# Nanobody design against the DUF4097 domain-containing protein of Weissella cibaria

Target: MRLENVTGDTVKSEAENGATRLQNVTLKSAHITTDNGQVKLNNTTLTEMSDVTAENGQVVLQGVTAPGITIKTDSGYLTAQGFDLPAGAKDYQTGDQNKALHVQTTNGMIQLKK

Starting nanobody, numbered sequentially along the chain: EVQLVESGGGLVQPGGSLRLSCTASGMIDSIYIMGWYRQAPGNQRELAATILRFGSPFYADSVKGRFTISRDKNTVYLQMNSLKPEDTAVYYCHLRAKVPPFGIGSYWGQGTQVTVSS

Structure prediction before any mutation:
């Protein structure tokens, strides 16, 4: 699924291997689940609670505006540019957790970039 | 085939408590998300509470502090305290899971009625 320059309410994507890309998108919420696919959110605004769940896929968040962001992995790793993330951290959260974008992977990498 | 069995609904007075449970069974490979949605007459179905794979709970503002979601393996619970008339709705168990051969999908329970009335 690819969305570019879109404003909308809610987006849902449930796919095993497909790539999901949002670029220049404004939504209330997004609910994305993948097994091995990649998820990229670029210059994207979310105003209500959203979730991204991947088993082995990679998730890249760049220029995401949301009331809060939570990232967590079981066996993958996290990178964050412009955020205070300790080395080797398996989770990180900032902002309003009740309306946050929640990103979880089992083995996938999560990149958080401003 | 995935089956969701819900229980715990009923009629209670304002200020009362109920505990909902939902057990998922069948050929389920992975469960990513479990949760509870609710739908009052004339309204759209809305999220009440959800719990992600690693136990992170999230609540709608209207129930935060009064409802507690928890998960034990394939069973999700919703403890509802300090119930109000506006909590009256059909509560649906929700599952986001990988179920061969269909891949990742959303699965819903039949719904259980919660009525809060004096």
């Amino acid at each position: 699924m690819r969305l570019e320059n879109v404003t909308g309410d809610t987006v849902k994507s449930e796919a095993e291997n497909g790539a999901t890309r949002l670029q220049n998108v404004t939504l209330k919420s997004a609910h994305i689940t993948t097994d091995n696919g990649q998820v990229k959110l670029n210059n994207t605004t979310l105003t209500e609670m959203s979730d991204v769940t991947a088993e082995n896929g990679q998730v890249v968040l760049q220029g995401v505006t949301a009331p809060g962001i939570t990232i967590k992995t079981d066996s993958g790793y996290l990178t964050a540019q412009g955020f205070d993330l300790p080395a080797g951290a398996k989770d990180y959260q900032t902002g309003d957790q009740n309306k946050a974008l929640h990103v979880q992977t089992t083995n996938g990498m999560i990149q958080l970039k401003k | 085939e995935v089956q969701l069995v819900e229980s715990g609904g009923g009629l209670v007075q304002p200020g009362g408590s109920l505990r909902l449970s939902c057990t998922a069974s069948g050929m389920i490979d992975s469960i990513y998300i479990m949760g509870w949605y609710r739908q009052a007459p004339g309204n759209q179905r809305e999220l009440a509470a959800t719990i992600l794979r690693f136990g992170s709970p999230f609540y709608a503002d209207s129930v935060k502090g009064r409802f507690t979601i928890s998960r034990d393996k394939n069973t999700v619970y919703l403890q509802m305290n300090s119930l109000k008339p506006e909590d009256t709705a059909v509560y649906y168990c929700h599952l986001r899971a990988k179920v061969p051969p269909f891949g990742i999908g959303s699965y819903w329970g039949q719904g259980t009625q919660v009525t809060v009335s004096s």

All structures and effects on binding here are a model's best guesses, computed rather than measured.

## CDR2 and the region around target Q104

Trial 1, L52→E with S56→F, is a predicted regression from the starting nanobody, which remains the parent sequence. In CDR2, binder L52 rests against target H102 and Q104, while S56 only grazes target K72 and Q104. The variant has no reliable docking. A charge replacing a hydrophobic contact could be responsible, as could the added ring.

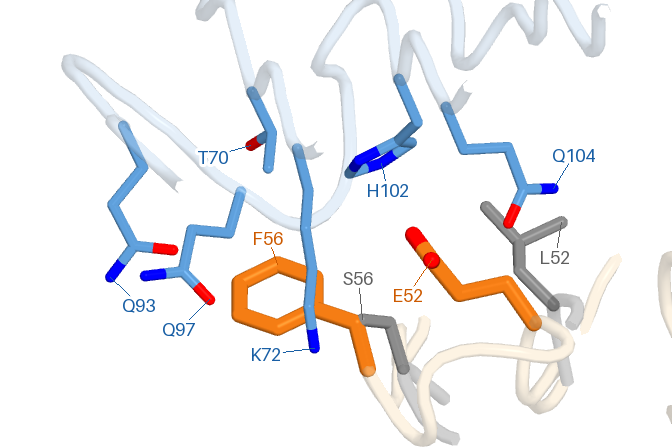
L52→E and S56→F near target K72, H102 and Q104, with old side chains gray, new ones orange and target residues blue. Throughout, dashed lines are the polar contacts of just the one model drawn; the text follows the consensus of the predictions, so the two can differ.

In trial 2, R53→L with F54→I is predicted to make the binder stickier, and the variant becomes the parent sequence. Binder R53 had a salt bridge to target E55 and a hydrogen bond to T106; leucine instead packs against target T53, Q104 and T105. Binder I54 keeps target K72, D74 and Q104, trading T105 and T106 for T73. Both new residues make backbone hydrogen bonds to target Q104, so the pair probably seats the loop better.

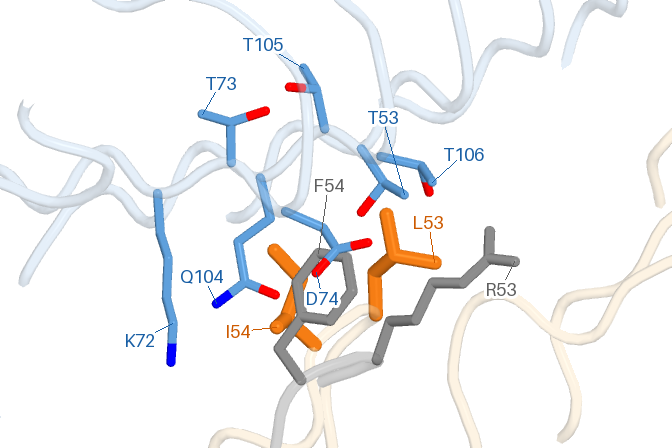
R53→L and F54→I among target T53, K72, T73, D74, Q104 and T105.

Following L53→F and G105→N in trial 3, the modelled complex is far less stable, with no dependable binding mode. A ring may not fit where binder L53 lies against target T53, Q104 and T105. Binder G105, in CDR3, hardly meets target E14, but its loop may need glycine's flexibility.

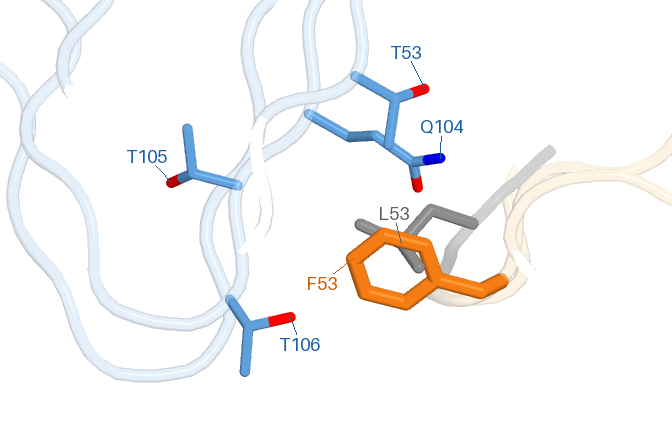
L53→F beside target T53, Q104, T105 and T106.

Trial 4, I54→V with G105→Y, is a large predicted regression, and the binder cannot be placed with confidence. Valine offers one carbon fewer to the target's K72–D74 stretch, while tyrosine adds bulk near target E14. Either could account for the loss.

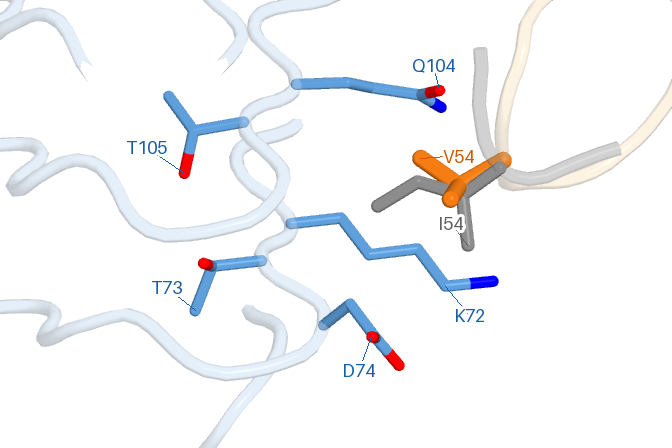
I54→V laid onto the parent's pose, near target K72, T73, D74 and Q104.

## The target's threonines and their acidic neighbours

In trial 5, Y32→F is expected to leave the binder less sticky. This CDR1 ring still lies on target T33 and T53 but no longer reaches E55. Only the hydroxyl is removed, suggesting that a polar tip is useful beside that carboxylate.

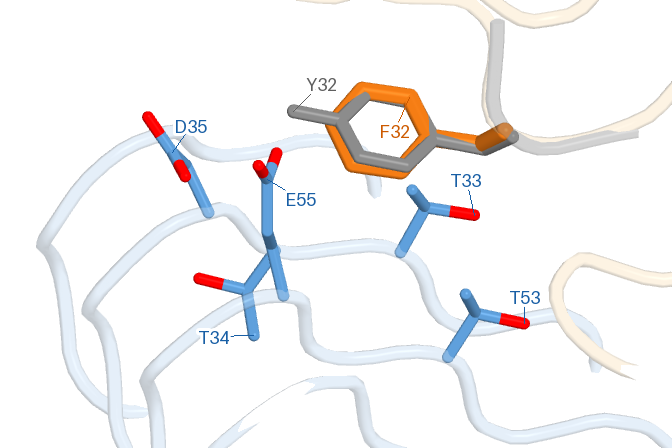
Y32→F beside target T33, T53 and E55.

Following L53→Q and G105→Q in trial 6, predicted stability drops sharply and the docking becomes uncertain. An amide is probably a poor substitute for leucine against the methyl groups of target T53 and T105. However, the CDR3 glycine is again replaced, so the cause cannot be assigned.

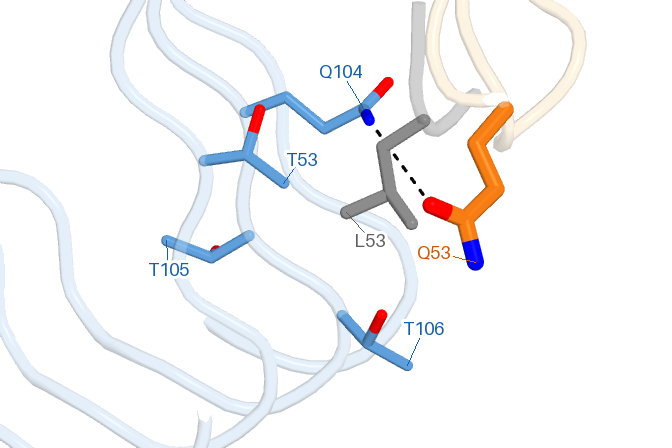
L53→Q beside target T53, Q104 and T105.

Trial 7, R96→E, is a severe predicted regression that leaves no credible pose. Binder R96, in CDR3, forms salt bridges with target E14 and D51, and both packs against and hydrogen bonds to target T33. Glutamate presumably turns the attraction to those two acids into repulsion.

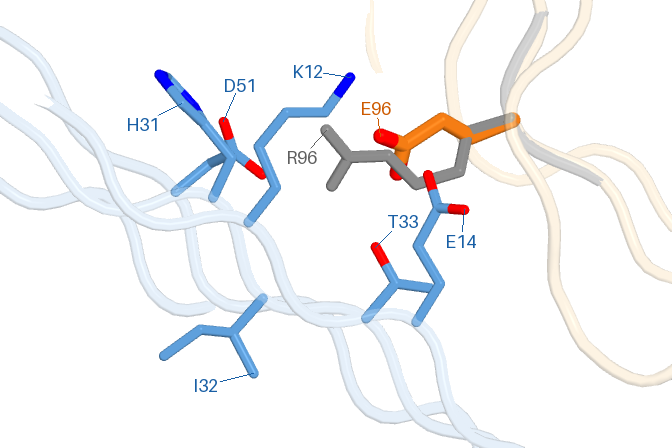
R96→E laid onto the parent's pose, near target E14, T33 and D51.

In trial 8, I33→N with L53→Q makes the modelled binder much less sticky, with no settled placement. Binder I33, in CDR1, only brushes target D51 and T53, whereas L53 is a substantial contact. Glutamine at 53 has now featured in two large losses, which suggests a need for hydrophobic packing without isolating it.

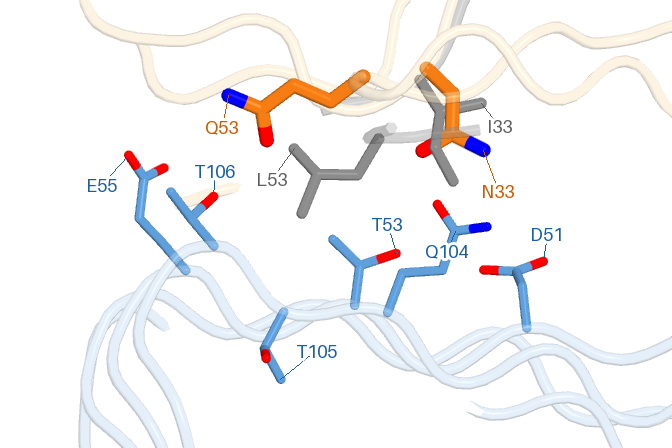
I33→N and L53→Q laid onto the parent's pose, near target D51, T53, Q104 and T105.

Following I33→L and I54→T in trial 9, the complex is predicted to be far less stable, and its geometry is unresolved. Threonine is smaller and more polar than isoleucine, and may cover target K72, T73 and D74 poorly. Reshaping binder residue 33 could also disturb the neighbouring loops.

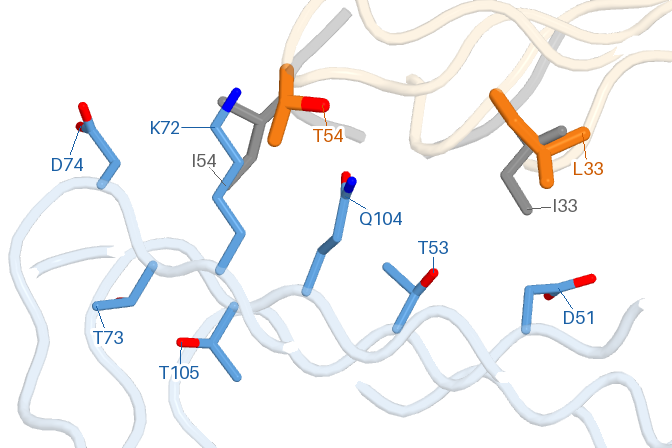
I33→L and I54→T laid onto the parent's pose, near target D51, T53, K72, T73 and D74.

Trial 10, I104→G, is a major computed regression with no trustworthy docking. Binder I104, in CDR3, spreads over target E14, E16, T33 and T34. Glycine removes that whole side chain and probably loosens the loop. Even a polar patch offers methyl and methylene groups for a hydrophobic residue to cover.

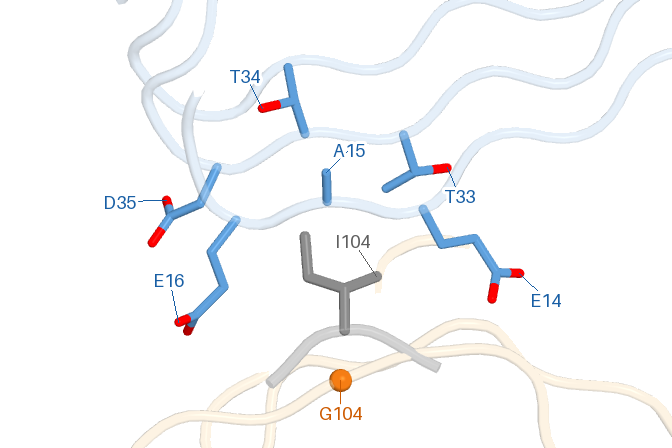
I104→G laid onto the parent's pose, near target E14, E16, T33 and T34.

In trial 11, R96→S with S106→D is predicted to make the binder far less sticky, and no clear pose emerges. Serine at 96 cannot replace the salt bridges to target E14 and D51. Binder S106, also in CDR3, hydrogen bonds to E14, so the pair removes a positive charge and adds a negative one beside the same acid.

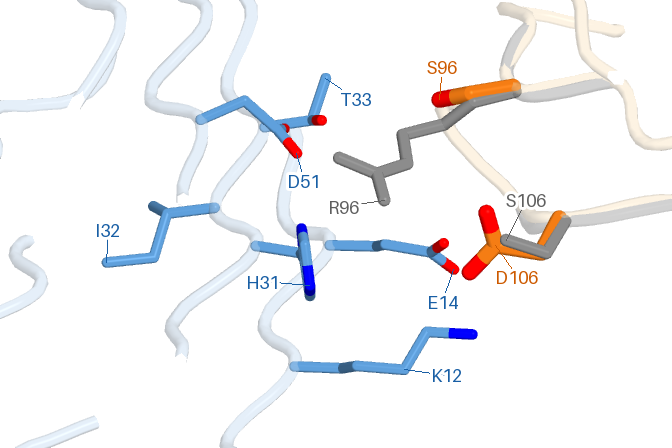
R96→S and S106→D laid onto the parent's pose, near target K12, E14, T33 and D51.

Following S106→N in trial 12, the modelled complex is less stable. Asparagine keeps the hydrogen bond to target E14, and framework K64 of the binder gains packing on target N98. These contacts do not explain the decline.

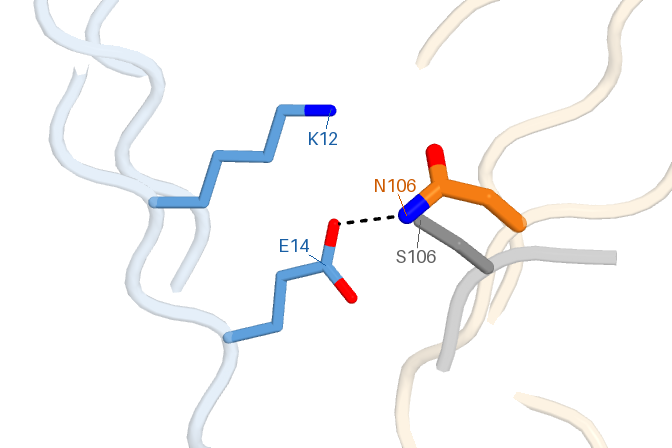
S106→N beside target K12 and E14.

## The CDR2 tip and neighbouring CDR1

Trial 13, I54→L, is a predicted improvement and is carried into the parent sequence. Leucine touches the same target residues, K72, T73, D74 and Q104, and keeps the backbone hydrogen bond to Q104. With the contacts unchanged, the gain may come from shape, since leucine branches one carbon farther from the backbone.

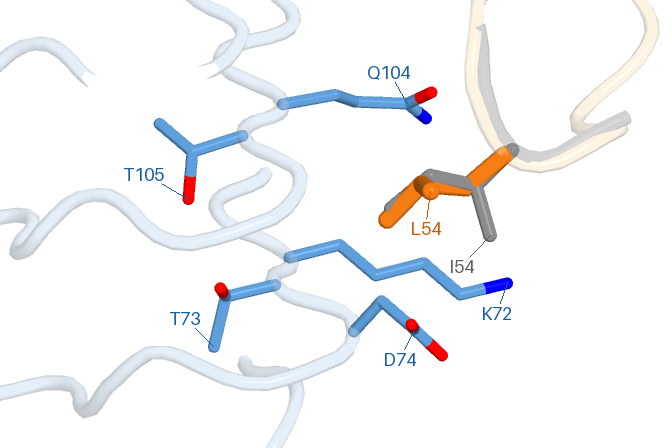
I54→L among target K72, T73, D74 and Q104.

In trial 14, Y32→R renders the binder much less sticky in the prediction, leaving its placement in doubt. Binder Y32 lies on target T33 and T53 in this parent. Arginine might seem suited to the acids nearby, but its flexible chain probably cannot replace a flat ring on the threonines.

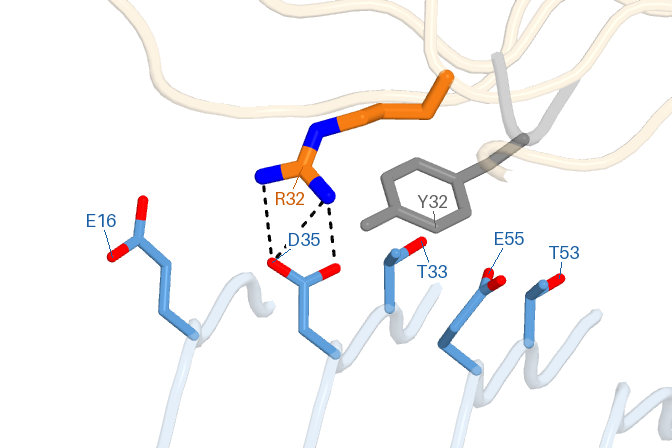
Y32→R near target T33, D35, T53 and E55.

Following L54→W in trial 15, the complex is computed to be far less stable. Tryptophan gives up target T73, reaches T105 and T106, and adds a hydrogen bond to the T105 backbone. Meanwhile binder L53 loses target T105, and binder S56 loses a hydrogen bond to target Q104. The large ring seems to gain its contacts at its neighbours' expense.

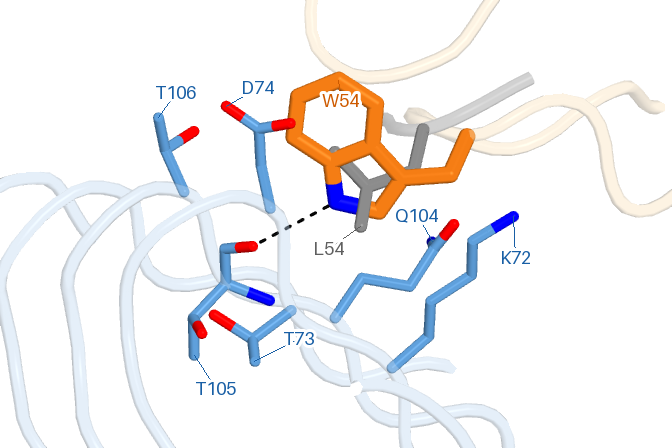
L54→W among target K72, T73, D74, Q104, T105 and T106.

Trial 16, L54→V with Y59→G, is a large predicted regression. Valine retains the backbone hydrogen bond to target Q104 but falls short of T73. Binder residue 59, in CDR2, only skims target N98 before and after, although glycine could weaken the nanobody's own strand. Both mutations may contribute.

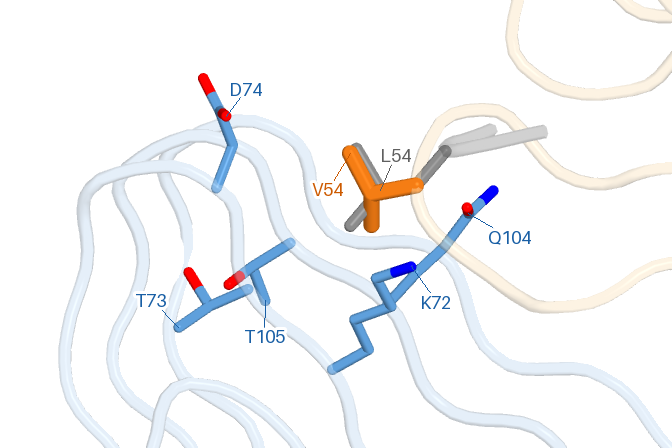
L54→V among target K72, T73, D74 and Q104.

## The flanks of the interface

In trial 17, L52→F with F58→Y is predicted to make the binder much stickier, and both mutations join the parent sequence. Binder F52 keeps target H102 and exchanges Q104 for M49 and D51. Binder Y58 packs on target M49 and N98 as phenylalanine did, and binder Y59 gains a backbone hydrogen bond to N98. Two rings around a methionine are a plausible source of the gain, though neither mutation is tested alone.

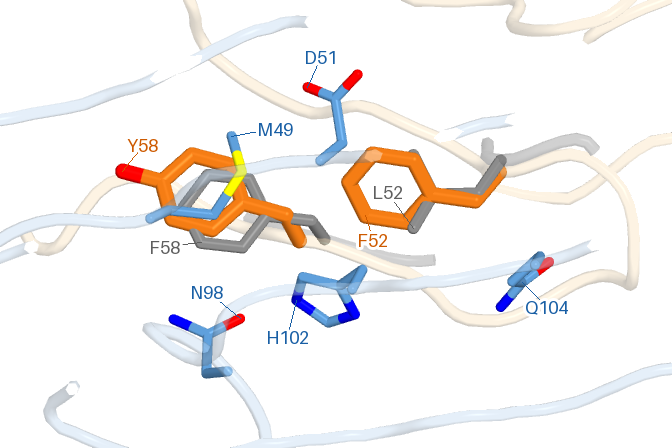
L52→F and F58→Y near target M49, D51, N98 and H102.

Following S106→D in trial 18, the predicted complex is more stable, and the variant becomes the parent sequence. Aspartate trades the hydrogen bond to target E14 for a salt bridge to target K12, which neutral serine or asparagine cannot form. This apparently outweighs two like-charge approaches, binder D106 to E14 and binder R96 to K12. The loss in trial 11 therefore more likely reflects the removal of R96, although the parent also differed.

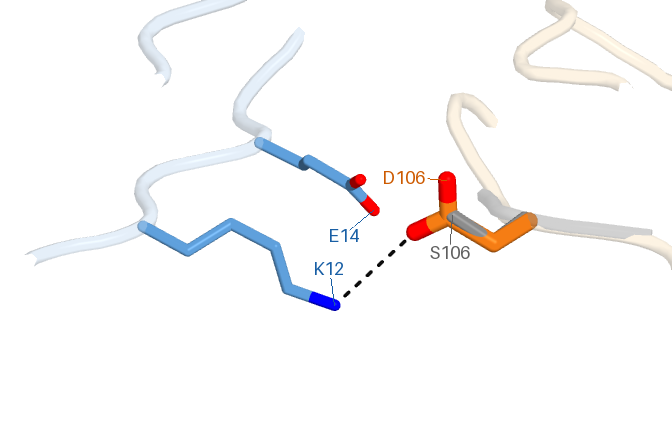
S106→D beside target K12 and E14.

Trial 19, Y32→R with F52→S, is a steep predicted regression with no convincing docking. Binder Y32 here packs on target T33, T53 and E55 and hydrogen bonds to E55, while binder F52 covers target M49, D51 and H102. Both rings are lost. Y32→R was already costly alone, so the share due to serine is unknown.

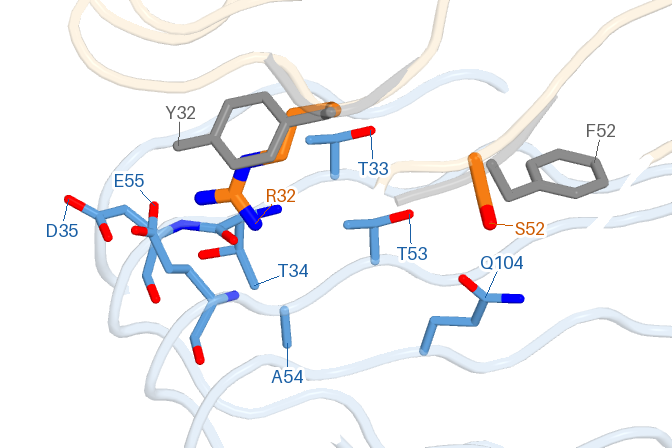
Y32→R and F52→S laid onto the parent's pose, near target T33, T53, E55 and Q104.

## The resulting design and the target's preferences

The best design overall comes from trial 18 and differs from the start by L52→F, R53→L, F54→L, F58→Y and S106→D. It is predicted to bind far better than the starting nanobody, with a confidently modelled interface.

Final sequence: EVQLVESGGGLVQPGGSLRLSCTASGMIDSIYIMGWYRQAPGNQRELAATIFLLGSPYYADSVKGRFTISRDKNTVYLQMNSLKPEDTAVYYCHLRAKVPPFGIGDYWGQGTQVTVSS

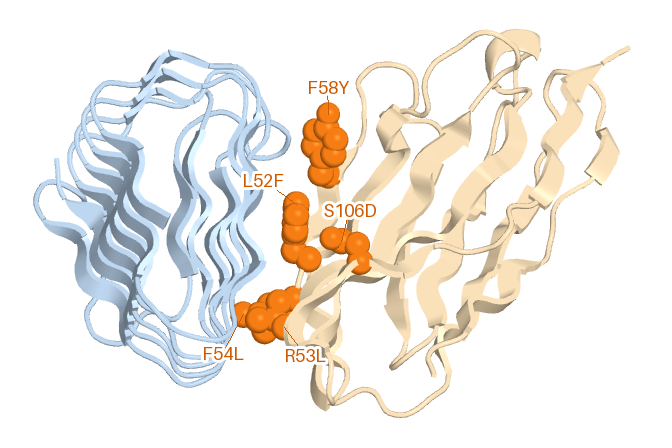
The whole final complex, with the target pale blue, the binder pale orange and side chains that differ from the start as orange spheres.

The predictions favor a binder that lays hydrophobic side chains across this largely polar surface. In CDR2, that means leucines at 53 and 54, both making backbone hydrogen bonds to target Q104, and aromatic rings at 52 and 58 around target M49. In CDR1, tyrosine at 32 covers target T33 and T53 and offers its hydroxyl to E55. In CDR3, isoleucine at 104 covers target E14, E16, T33 and T34.

The favored charges each have a specific partner: binder R96 with target E14 and D51, and binder D106 with target K12. Binder K98 and D61 also pair with target D35 and K99 respectively, though neither is varied.

The predictions argue against reversing the charge at binder position 96, stripping the side chain from 104, replacing the tyrosine at 32 with phenylalanine or arginine, and putting tryptophan at 54. On the weaker evidence of paired mutations, they also discourage polar residues at 52–54, phenylalanine at 53, valine at 54, and replacing I33, Y59 or G105.